The target is a metallophosphoesterase from Devosia.

Target sequence: MLIPKFTFASAASVFFTGDTHFGHGSQAKRRGYDDLDEHDNLLIHNWNREVPANGVVFHVGDFAWKTVPQERLEKIFRRLNGKKYLVLGNHDNKAVADLPWAGVDHRMIVQVGSGEDQHEFLLDHYGGRVWYNSHNGVRQLYGHSHNELPSTTAACDVGVDGWMLQPITIADVLAVQREAKITMREVQDLVPGGPRNG

Starting nanobody, numbered sequentially along the chain: QVQLQESGGGLVQAGGSLRLSCAVSGSLSSILSAGWYRQAPGKQREFVASIDYRDRTQYRDSVKGRFTISRDNAKNTVYLQMNSLKPEDTAVYYCNAYPFWALLFGGGGGYWGQGTQVTVSS

Co-folded model of the target and the binder:
Amino acid sequence: MLIPKFTFASAASVFFTGDTHFGHGSQAKRRGYDDLDEHDNLLIHNWNREVPANGVVFHVGDFAWKTVPQERLEKIFRRLNGKKYLVLGNHDNKAVADLPWAGVDHRMIVQVGSGEDQHEFLLDHYGGRVWYNSHNGVRQLYGHSHNELPSTTAACDVGVDGWMLQPITIADVLAVQREAKITMREVQDLVPGGPRNG
Amino acid sequence: QVQLQESGGGLVQAGGSLRLSCAVSGSLSSILSAGWYRQAPGKQREFVASIDYRDRTQYRDSVKGRFTISRDNAKNTVYLQMNSLKPEDTAVYYCNAYPFWALLFGGGGGYWGQGTQVTVSS
């Protein structure tokens, strides 16, 4: 089975998100919202603040709650900026998958830039320990865990719960991975005679 | 480990102002995002405002235009300027901070302060 690959010249136009859970009352309460419309409108506001009309967004799944009416799903989708791709999560039913996504698949490869400045990502709703070309610098972007599965130097949870309920950029992913490298070096410094910069 | 200490709460008349402070142990530059939540008696804790490492801000609808969140990395402090206060703003206000390394070790809620009481009288 081929994993669809999407290539972009500029990082400035590419955004990632996941686990928005539009219309999910219990999730809204966990996020501090008693009013579900306020919760959903905040998610839309944050998305549109970060993503310009000509932007491209990859959603790593769990877009909306399973009982959200089709008309409401369509209204939310139309209000969201950009060309939108869906990596299917475990709660993405047929109604969600049938929205006018530019593409829908269980996994996607996203490549940005060229030459020495190229970044390549495998997008999957589920975080794995090994993935497509993980040994060759391909980073994993995932959701599902609502920030319970830790990010690493090579893997990042892009779900909204770790990111102030907003989409993120490649720069945000790289910031997490720089902090992961620093943290690993600090742990290594606590072990007498341990390696550095390993 | 991050420790948070809120201050600046108190009793104020409606229409008044307060400035809450949240002192963060360690470097604020290692903080991905920080924010304020509040809880009135008998109600669940609700979101108020947040700010991230790129100074992107969010506000709940009922405080938008009246409250301003900000941060000062040199002082390792997050602020909530609360203007045009209403009796419905009465609550314990909690600071929350989410460091970058929390993404590395899990734990979806970040770190919480002990809270500071804000009481708005008519």
């Amino acid at each position: 089975m081929l994993i669809p690959k999407f290539t972009f010249a500029s990082a400035a136009s590419v955004f990632f998100t996941g686990d928005t859970h539009f219309g999910h009352g219990s999730q809204a309460k966990r996020r501090g919202y008693d009013d579900l419309d306020e919760h959903d409108n905040l998610l839309i506001h944050n998305w549109n603040r970060e993503v310009p009309a000509n932007g491209v967004v990859f959603h790593v799944g769990d877009f909306a709650w399973k009982t959200v009416p089709q008309e409401r799903l369509e209204k939310i989708f139309r209000r969201l900026n950009g060309k939108k791709y869906l990596v299917l999560g475990n709660h993405d039913n047929k109604a969600v998958a049938d929205l006018p996504w530019a593409g829908v698949d269980h996994r996607m490869i996203v490549q940005v830039g060229s030459g020495e400045d190229q970044h390549e990502f495998l997008l999957d709703h589920y975080g794995g320990r090994v993935w497509y070309n993980s040994h060759n610098g391909v980073r994993q972007l995932y959701g599902h865990s609502h920030n319970e599965l830790p990010s690493t130097t090579a893997a990042c949870d892009v779900g909204v719960d770790g990111w102030m309920l907003q989409p993120i950029t490649i720069a945000d992913v790289l910031a997490v991975q720089r902090e992961a490298k620093i943290t690993m070096r600090e742990v290594q410094d606590l072990v007498p005679g341990g390696p550095r910069n390993g | 480990q991050v420790q948070l200490q809120e201050s600046g709460g108190g009793l104020v008349q409606a229409g008044g102002s307060l400035r809450l402070s949240c002192a963060v142990s360690g470097s604020l530059s290692s903080i991905l995002s920080a924010g304020w939540y509040r809880q009135a008696p008998g109600k669940q804790r609700e979101f108020v405002a947040s700010i991230d490492y790129r100074d992107r801000t969010q506000y709940r609808d009922s405080v938008k235009g009246r409250f301003t969140i900000s941060r000062d990395n040199a002082k390792n402090t997050v602020y909530l300027q609360m203007n045009s206060l209403k009796p419905e703003d009465t609550a314990v206000y909690y600071c929350n901070a989410y460091p970058f390394w929390a993404l590395l070790f899990g734990g979806g809620g970040g770190y919480w302060g002990q809270g500071t009481q804000v009481t708005v009288s008519s």

All structures here are modeled, and every effect on binding is a prediction, not a measurement.

## Variant 1: position 54

Changing the nanobody's arginine 54 to histidine, in CDR2, gives a poorer predicted binder than the starting design, which remains the reference. Arg54 forms a salt bridge with target Asp172, whereas His54 makes only a hydrogen bond to it. Histidine is shorter and mostly uncharged at neutral pH, so it probably complements this acidic site less well.

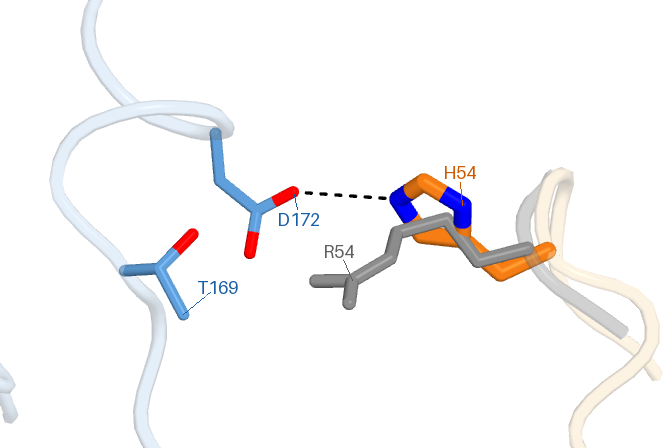
Arginine 54 to histidine beside target Thr169 and Asp172, with the old side chain gray, the new one orange and target residues blue. In every panel, a dashed line is a polar contact in that particular model; only those that persist from model to model count as bonds in the text.

## Variant 2: position 53

With tyrosine 53 to valine in CDR2, predicted affinity falls sharply, and the reference is unchanged. Tyr53 hydrogen-bonds to target Asp172 and rests against Ala175 in the same helix. Valine has neither the reach nor the hydroxyl for this and makes no lasting contact. Binder Asp52 also loses its packing against target Met164, suggesting that the tyrosine helps seat the surrounding loop.

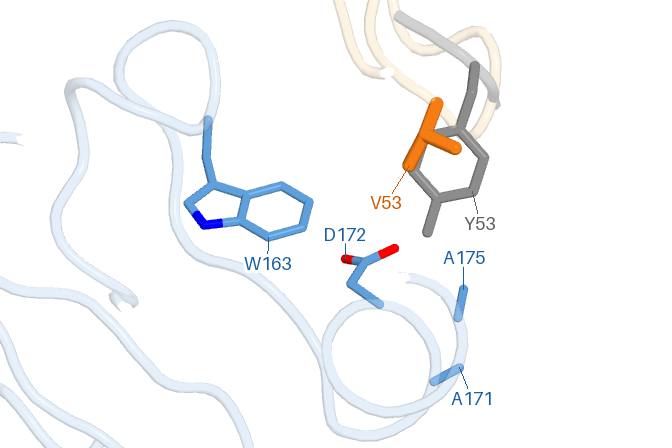
Tyrosine 53 to valine, with target Trp163, Ala171, Asp172 and Ala175.

## Variant 3: positions 32, 54 and 100

Combining leucine 32 to isoleucine, arginine 54 to lysine and phenylalanine 100 to asparagine leaves predicted binding about the same, and none is kept. The binder shifts on the target. In CDR1, Ile32 loses leucine's contact with target Trp163, and in CDR3, Asn100 leaves target Ala175, Val176 and Glu179. However, binder Trp101 moves against Val176 and Glu179, and Lys54 pairs with target Glu50 in place of Asp172. A replacement aromatic ring and a retained positive charge may offset the losses.

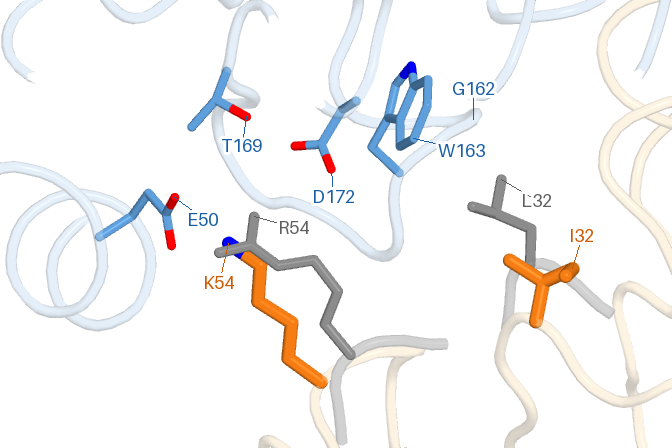
Arginine 54 to lysine and leucine 32 to isoleucine, with target Glu50, Trp163 and Asp172.

## Variant 4: positions 98, 101 and 104

Three CDR3 substitutions, tyrosine 98 to phenylalanine, tryptophan 101 to serine and leucine 104 to valine, make a better predicted binder that becomes the reference. Phe98 trades a hydrogen bond to target Asn147 for packing against Asn147 and Gly162. Trp101 only grazes target Thr183, and Ser101 similarly grazes Glu179. Val104 keeps target Ala180 but gives up Ser151 and Thr183. Shedding bulk may help the loop settle, although the contacts do not clearly explain the gain or single out a substitution.

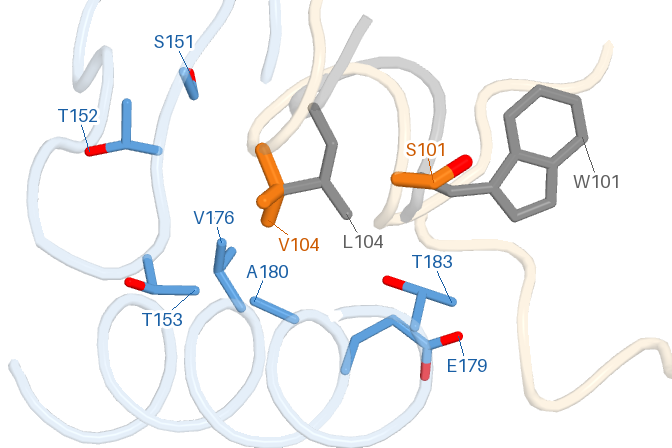
Leucine 104 to valine and tryptophan 101 to serine, with target Ser151, Glu179, Ala180 and Thr183.

## Variant 5: positions 54, 103 and 104

Predicted binding is much weaker after arginine 54 to aspartate, leucine 103 to tyrosine and valine 104 to tyrosine, so the reference stands. Asp54 loses the salt bridge to target Asp172 and brings a negative charge toward an acidic patch. Tyr103 lies against target Pro150, abandoning leucine's backbone hydrogen bond with Ser151 and its packing against Trp163 and Val176. Tyr104 leaves target Ala180. Charge reversal is a plausible cause, but the larger CDR3 side chains may contribute.

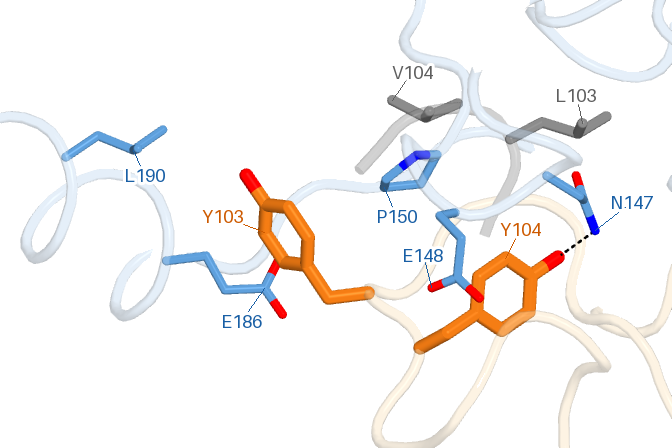
Leucine 103 to tyrosine and valine 104 to tyrosine near target Asn147, Glu148 and Pro150, with the old binder overlaid on the new pose.

## Variant 6: positions 33, 100 and 103

The variant with serine 33 to alanine, phenylalanine 100 to tyrosine and leucine 103 to isoleucine scores below the reference and is set aside. Ala33 in CDR1 still touches target Met164, and Tyr100 covers the same helical patch as phenylalanine. The largest change is at Ile103, which loses target Ser151, Trp163 and Val176 and only brushes Pro150. Binder Phe105 also leaves target Thr183. These losses may matter, but the individual effects cannot be separated.

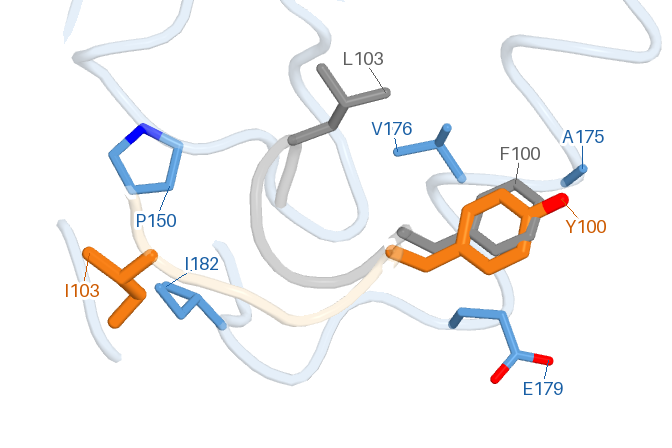
Leucine 103 to isoleucine and phenylalanine 100 to tyrosine near target Pro150, Ala175, Val176 and Glu179, with the old binder overlaid on the new pose.

## Variant 7: positions 32, 102 and 103

Predicted affinity rises with leucine 32 to asparagine, alanine 102 to asparagine and leucine 103 to isoleucine, and all three enter the reference. Asn32 preserves the contact with target Trp163 and adds a hydrogen bond to the Gly162 backbone, which leucine's side chain cannot make. Asn102 lightly touches target Pro150 and Lys181, where alanine had no steady partner. Ile103 again gives up leucine's contacts but now sits against Pro150. Because Ile103 also appears in variant 6, its effect apparently depends on, or is outweighed by, the accompanying substitutions.

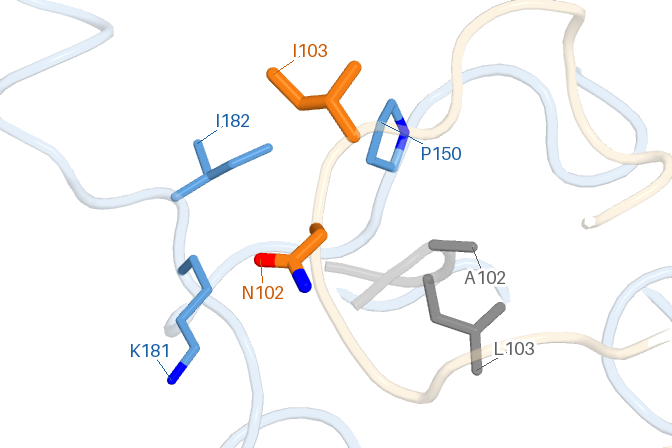
Leucine 103 to isoleucine and alanine 102 to asparagine near target Pro150, Lys181 and Ile182, with the old binder overlaid on the new pose.

## Variant 8: positions 52, 53 and 107

Together, aspartate 52 to valine, tyrosine 53 to arginine and glycine 107 to lysine give a far poorer predicted binder, and none is retained. Val52 still touches target Met164 but cannot hydrogen-bond to Gln166. Arg53 forms salt bridges with target Glu50 and Asp172 while leaving Ala175, and CDR3's Lys107 hardly reaches the target. The pose moves, binder Arg54 loses Asp172, and binder Arg56 approaches the like-charged target Arg49. The new salt bridges seem to come at the expense of the existing arrangement.

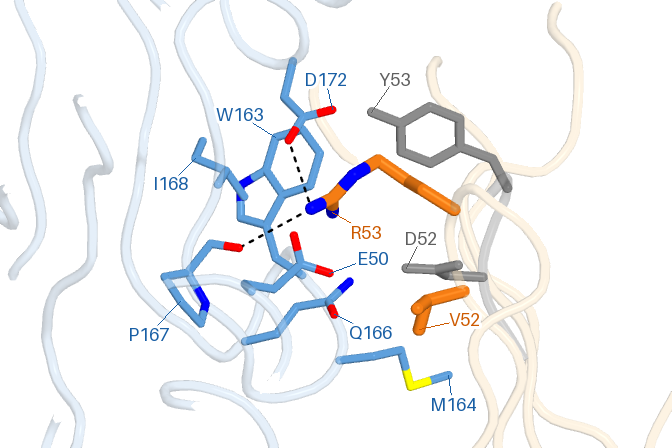
Tyrosine 53 to arginine and aspartate 52 to valine near target Glu50, Met164, Gln166 and Asp172, with the old binder overlaid on the new pose.

## Variant 9: positions 53, 100 and 108

A variant carrying tyrosine 53 to arginine, phenylalanine 100 to tyrosine and glycine 108 to serine scores far below the reference, which stays. Arg53 again reaches target Glu50 and Asp172, and this time binder Arg56 loses its bridge to Asp172. Tyr100 exchanges target Ala175 for Trp163, while Ser108 in CDR3 keeps a backbone hydrogen bond to target Glu148 but loses the one to Asn147. Arg53 is never tested alone, yet both examples suggest that it competes with neighboring arginines for the same carboxylate.

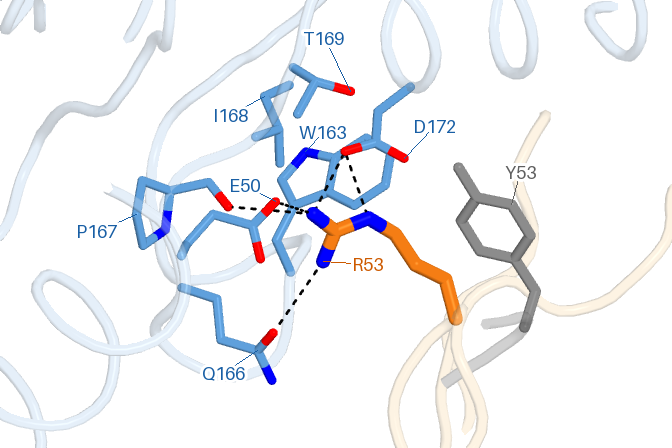
Tyrosine 53 to arginine, with target Glu50, Trp163, Gln166, Pro167 and Asp172.

## Variant 10: positions 32, 51 and 102

Asparagine 32 to histidine, isoleucine 51 to proline and asparagine 102 to threonine yield what is expected to be a much weaker binder, so the reference holds. The complex cannot be modeled reliably, leaving the new contacts unknown. In the reference, Asn32 engages target Gly162 and Trp163, while Ile51 and Asn102 touch the target only lightly. Proline lacks a backbone NH and could distort the strand entering CDR2, but that is conjecture.

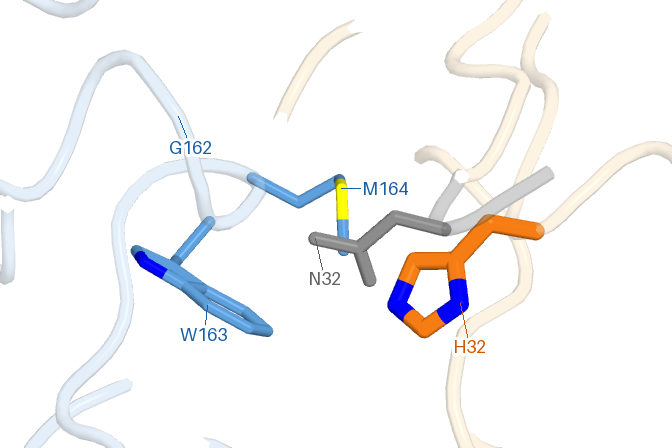
Asparagine 32 to histidine, with target Gly162, Trp163 and Met164.

## Variant 11: position 50

On its own, serine 50 to valine in CDR2 makes predicted binding much weaker and is not kept. Both side chains lie against target Met164. Farther away, binder Arg60 loses its salt bridge with target Glu38, and Ser101 loses target Ala180. These contacts do not readily account for so large a drop. A branched side chain may crowd the methionine, which binder residues 33, 52 and 58 also touch.

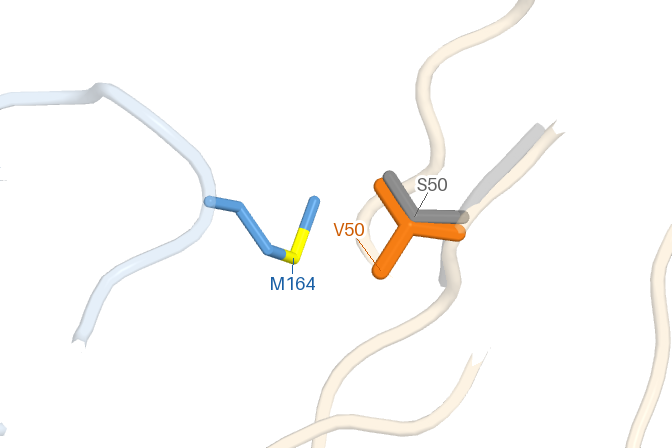
Serine 50 to valine beside target Met164.

## Variant 12: positions 51, 100 and 102

With isoleucine 51 to tyrosine, phenylalanine 100 to isoleucine and asparagine 102 to aspartate, predicted affinity falls steeply, leaving the reference in place. Tyr51, like isoleucine, only skims target Met164. Ile100 retains target Glu179 but loses Ala175 and Val176, Asp102 has no steady partner, and binder Asn32 loses target Trp163. Unlike in variant 3, no other aromatic ring moves onto the helix. That may contribute, as may the extra bulk at position 51.

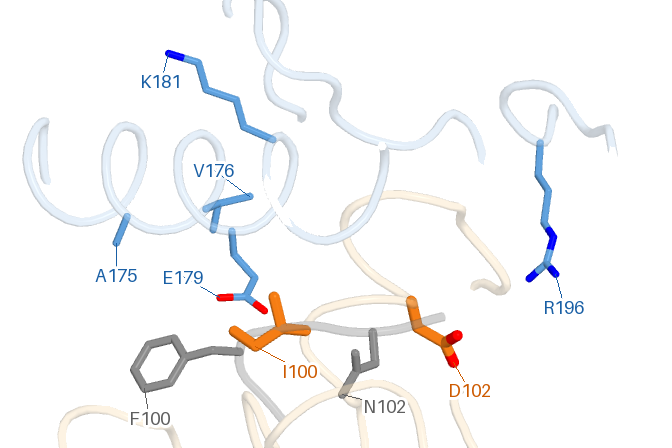
Phenylalanine 100 to isoleucine and asparagine 102 to aspartate, with target Ala175, Val176, Glu179 and Lys181.

## Variant 13: positions 51, 53 and 58

Three CDR2 substitutions, isoleucine 51 to tyrosine, tyrosine 53 to methionine and glutamine 58 to tryptophan, produce a far poorer predicted binder and are discarded. No trustworthy pose emerges, so any explanation is tentative. Methionine cannot reproduce Tyr53's hydrogen bond to target Asp172. Tryptophan may be too large for the site where Gln58 hydrogen-bonds to target Asn46 and the Met164 backbone.

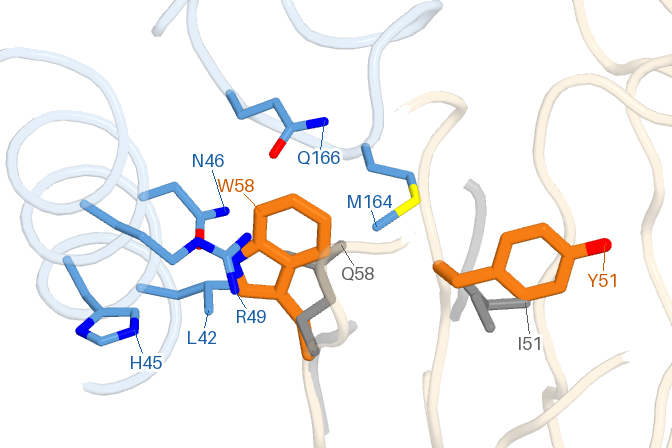
Glutamine 58 to tryptophan and isoleucine 51 to tyrosine near target Asn46, Arg49 and Met164, with the variant overlaid on the earlier design's pose.

## Variant 14: positions 56, 101 and 108

The combination of arginine 56 to glycine, serine 101 to glutamate and glycine 108 to asparagine scores well below the reference and is dropped. Gly56 in CDR2 has no side chain to maintain the salt bridges with target Glu50 and Asp172. Glu101 touches target Ala180, as serine does, while Asn108 loses the backbone hydrogen bonds to target Asn147 and Glu148. Removing one positive charge and adding a negative one probably suits this acidic surface poorly.

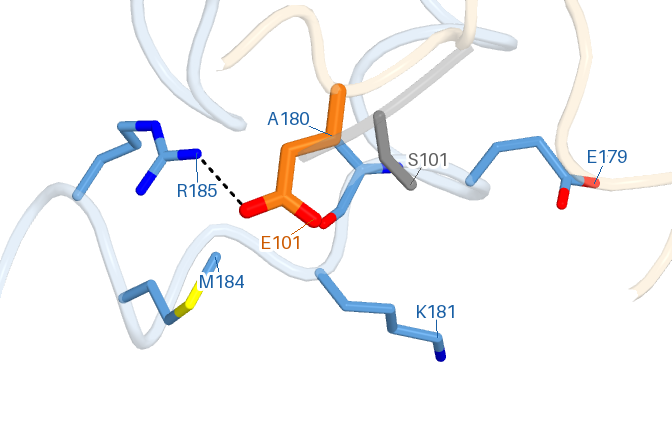
Serine 101 to glutamate, with target Glu179, Ala180 and Lys181.

## Variant 15: position 33

Changing serine 33 to tyrosine leaves predicted affinity essentially unchanged, and the reference keeps serine. Tyr33 retains target Met164, adds packing against Gly162 and Trp163, and hydrogen-bonds to the Asp161 backbone. Binder Arg60 meanwhile loses its bridge to target Glu38. There appears to be room for a ring here, but additional contacts do not guarantee stronger predicted binding.

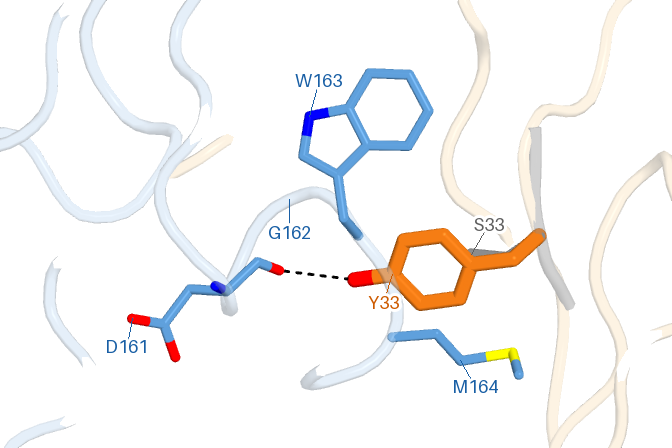
Serine 33 to tyrosine, with target Asp161, Gly162, Trp163 and Met164.

## Variant 16: positions 33, 56 and 108

Predicted binding is far weaker with serine 33 to alanine, arginine 56 to histidine and glycine 108 to serine, so the reference is retained. Ala33 still meets target Met164. His56 offers only a hydrogen bond to target Glu50 in place of arginine's salt bridges, and Ser108 loses the backbone bonds to target Asn147 and Glu148. As in variant 14, Arg56 and Gly108 change together, so either or both could be responsible.

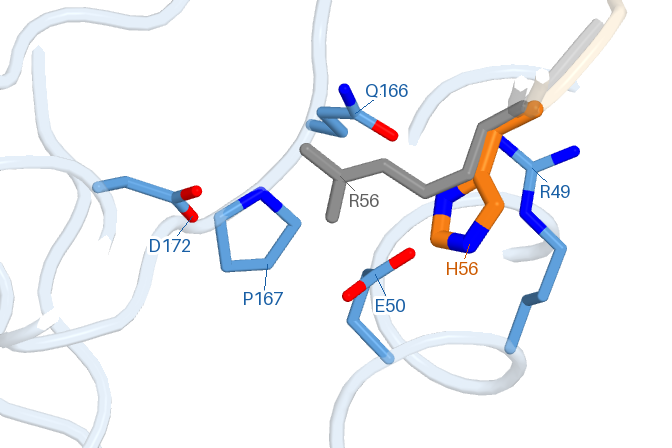
Arginine 56 to histidine, with target Arg49, Glu50, Gln166 and Asp172.

## Variant 17: position 58

The single substitution glutamine 58 to asparagine gives a better predicted binder, which becomes the reference. Asn58 keeps the hydrogen bond to the target's Met164 backbone, switches its other hydrogen bond from Asn46 to Arg49, and rests against Leu42. Binder Arg56 also regains contact with target Gln166. The shorter amide probably fits better between the target's helix and loop. Binder Arg60 loses Glu38 again, suggesting that this salt bridge is dispensable.

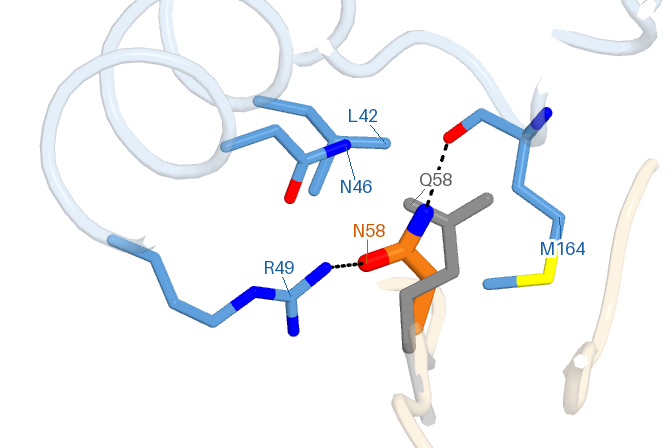
Glutamine 58 to asparagine, with target Leu42, Asn46, Arg49 and Met164.

## What the target favors

Variant 17 is the best design overall, with a confidently modeled interface and much stronger predicted binding than the start. It carries Asn32, Asn58, Phe98, Ser101, Asn102, Ile103 and Val104.

Its sequence: QVQLQESGGGLVQAGGSLRLSCAVSGSLSSINSAGWYRQAPGKQREFVASIDYRDRTNYRDSVKGRFTISRDNAKNTVYLQMNSLKPEDTAVYYCNAFPFSNIVFGGGGGYWGQGTQVTVSS

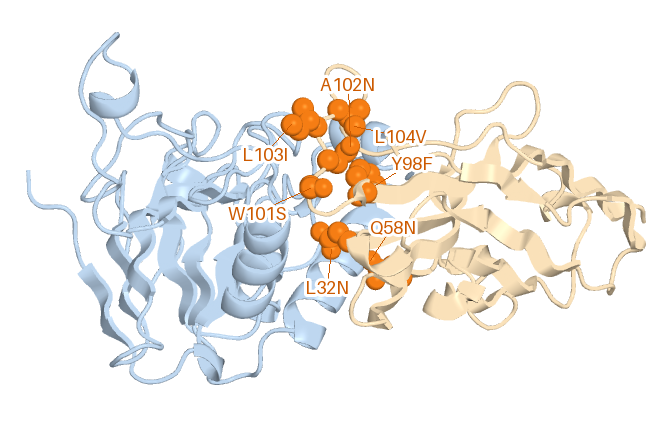
The whole final complex, with the target pale blue, the binder pale orange and side chains that differ from the start as orange spheres.

The predictions favor a CDR2 matched to the target's acidic Glu50 and Asp172, with positive side chains at binder positions 54 and 56 and tyrosine at 53. Around target Met164, they favor a small serine at 50 and a short amide at 58, with Asp52 retained for its hydrogen bond to Gln166. In CDR1, Asn32 lies against target Trp163, and position 33 accepts serine or tyrosine. Framework Phe47 contacts target Gly32 and Tyr33, but its importance is untested.

In CDR3, the models favor an aromatic ring, here Phe100, against target Ala175, Val176 and Glu179, and glycine at 108, whose backbone bonds to target Glu148. Positions 101 to 104 accept small or medium side chains and change partners readily, although their evidence comes only from combined substitutions.

The clearest predicted penalties come from valine at 50 or 53 and histidine at 54. Combined variants also argue against an extra arginine at 53, a negative charge at 54, loss of the charge at 56, proline or tyrosine at 51, and tryptophan at 58.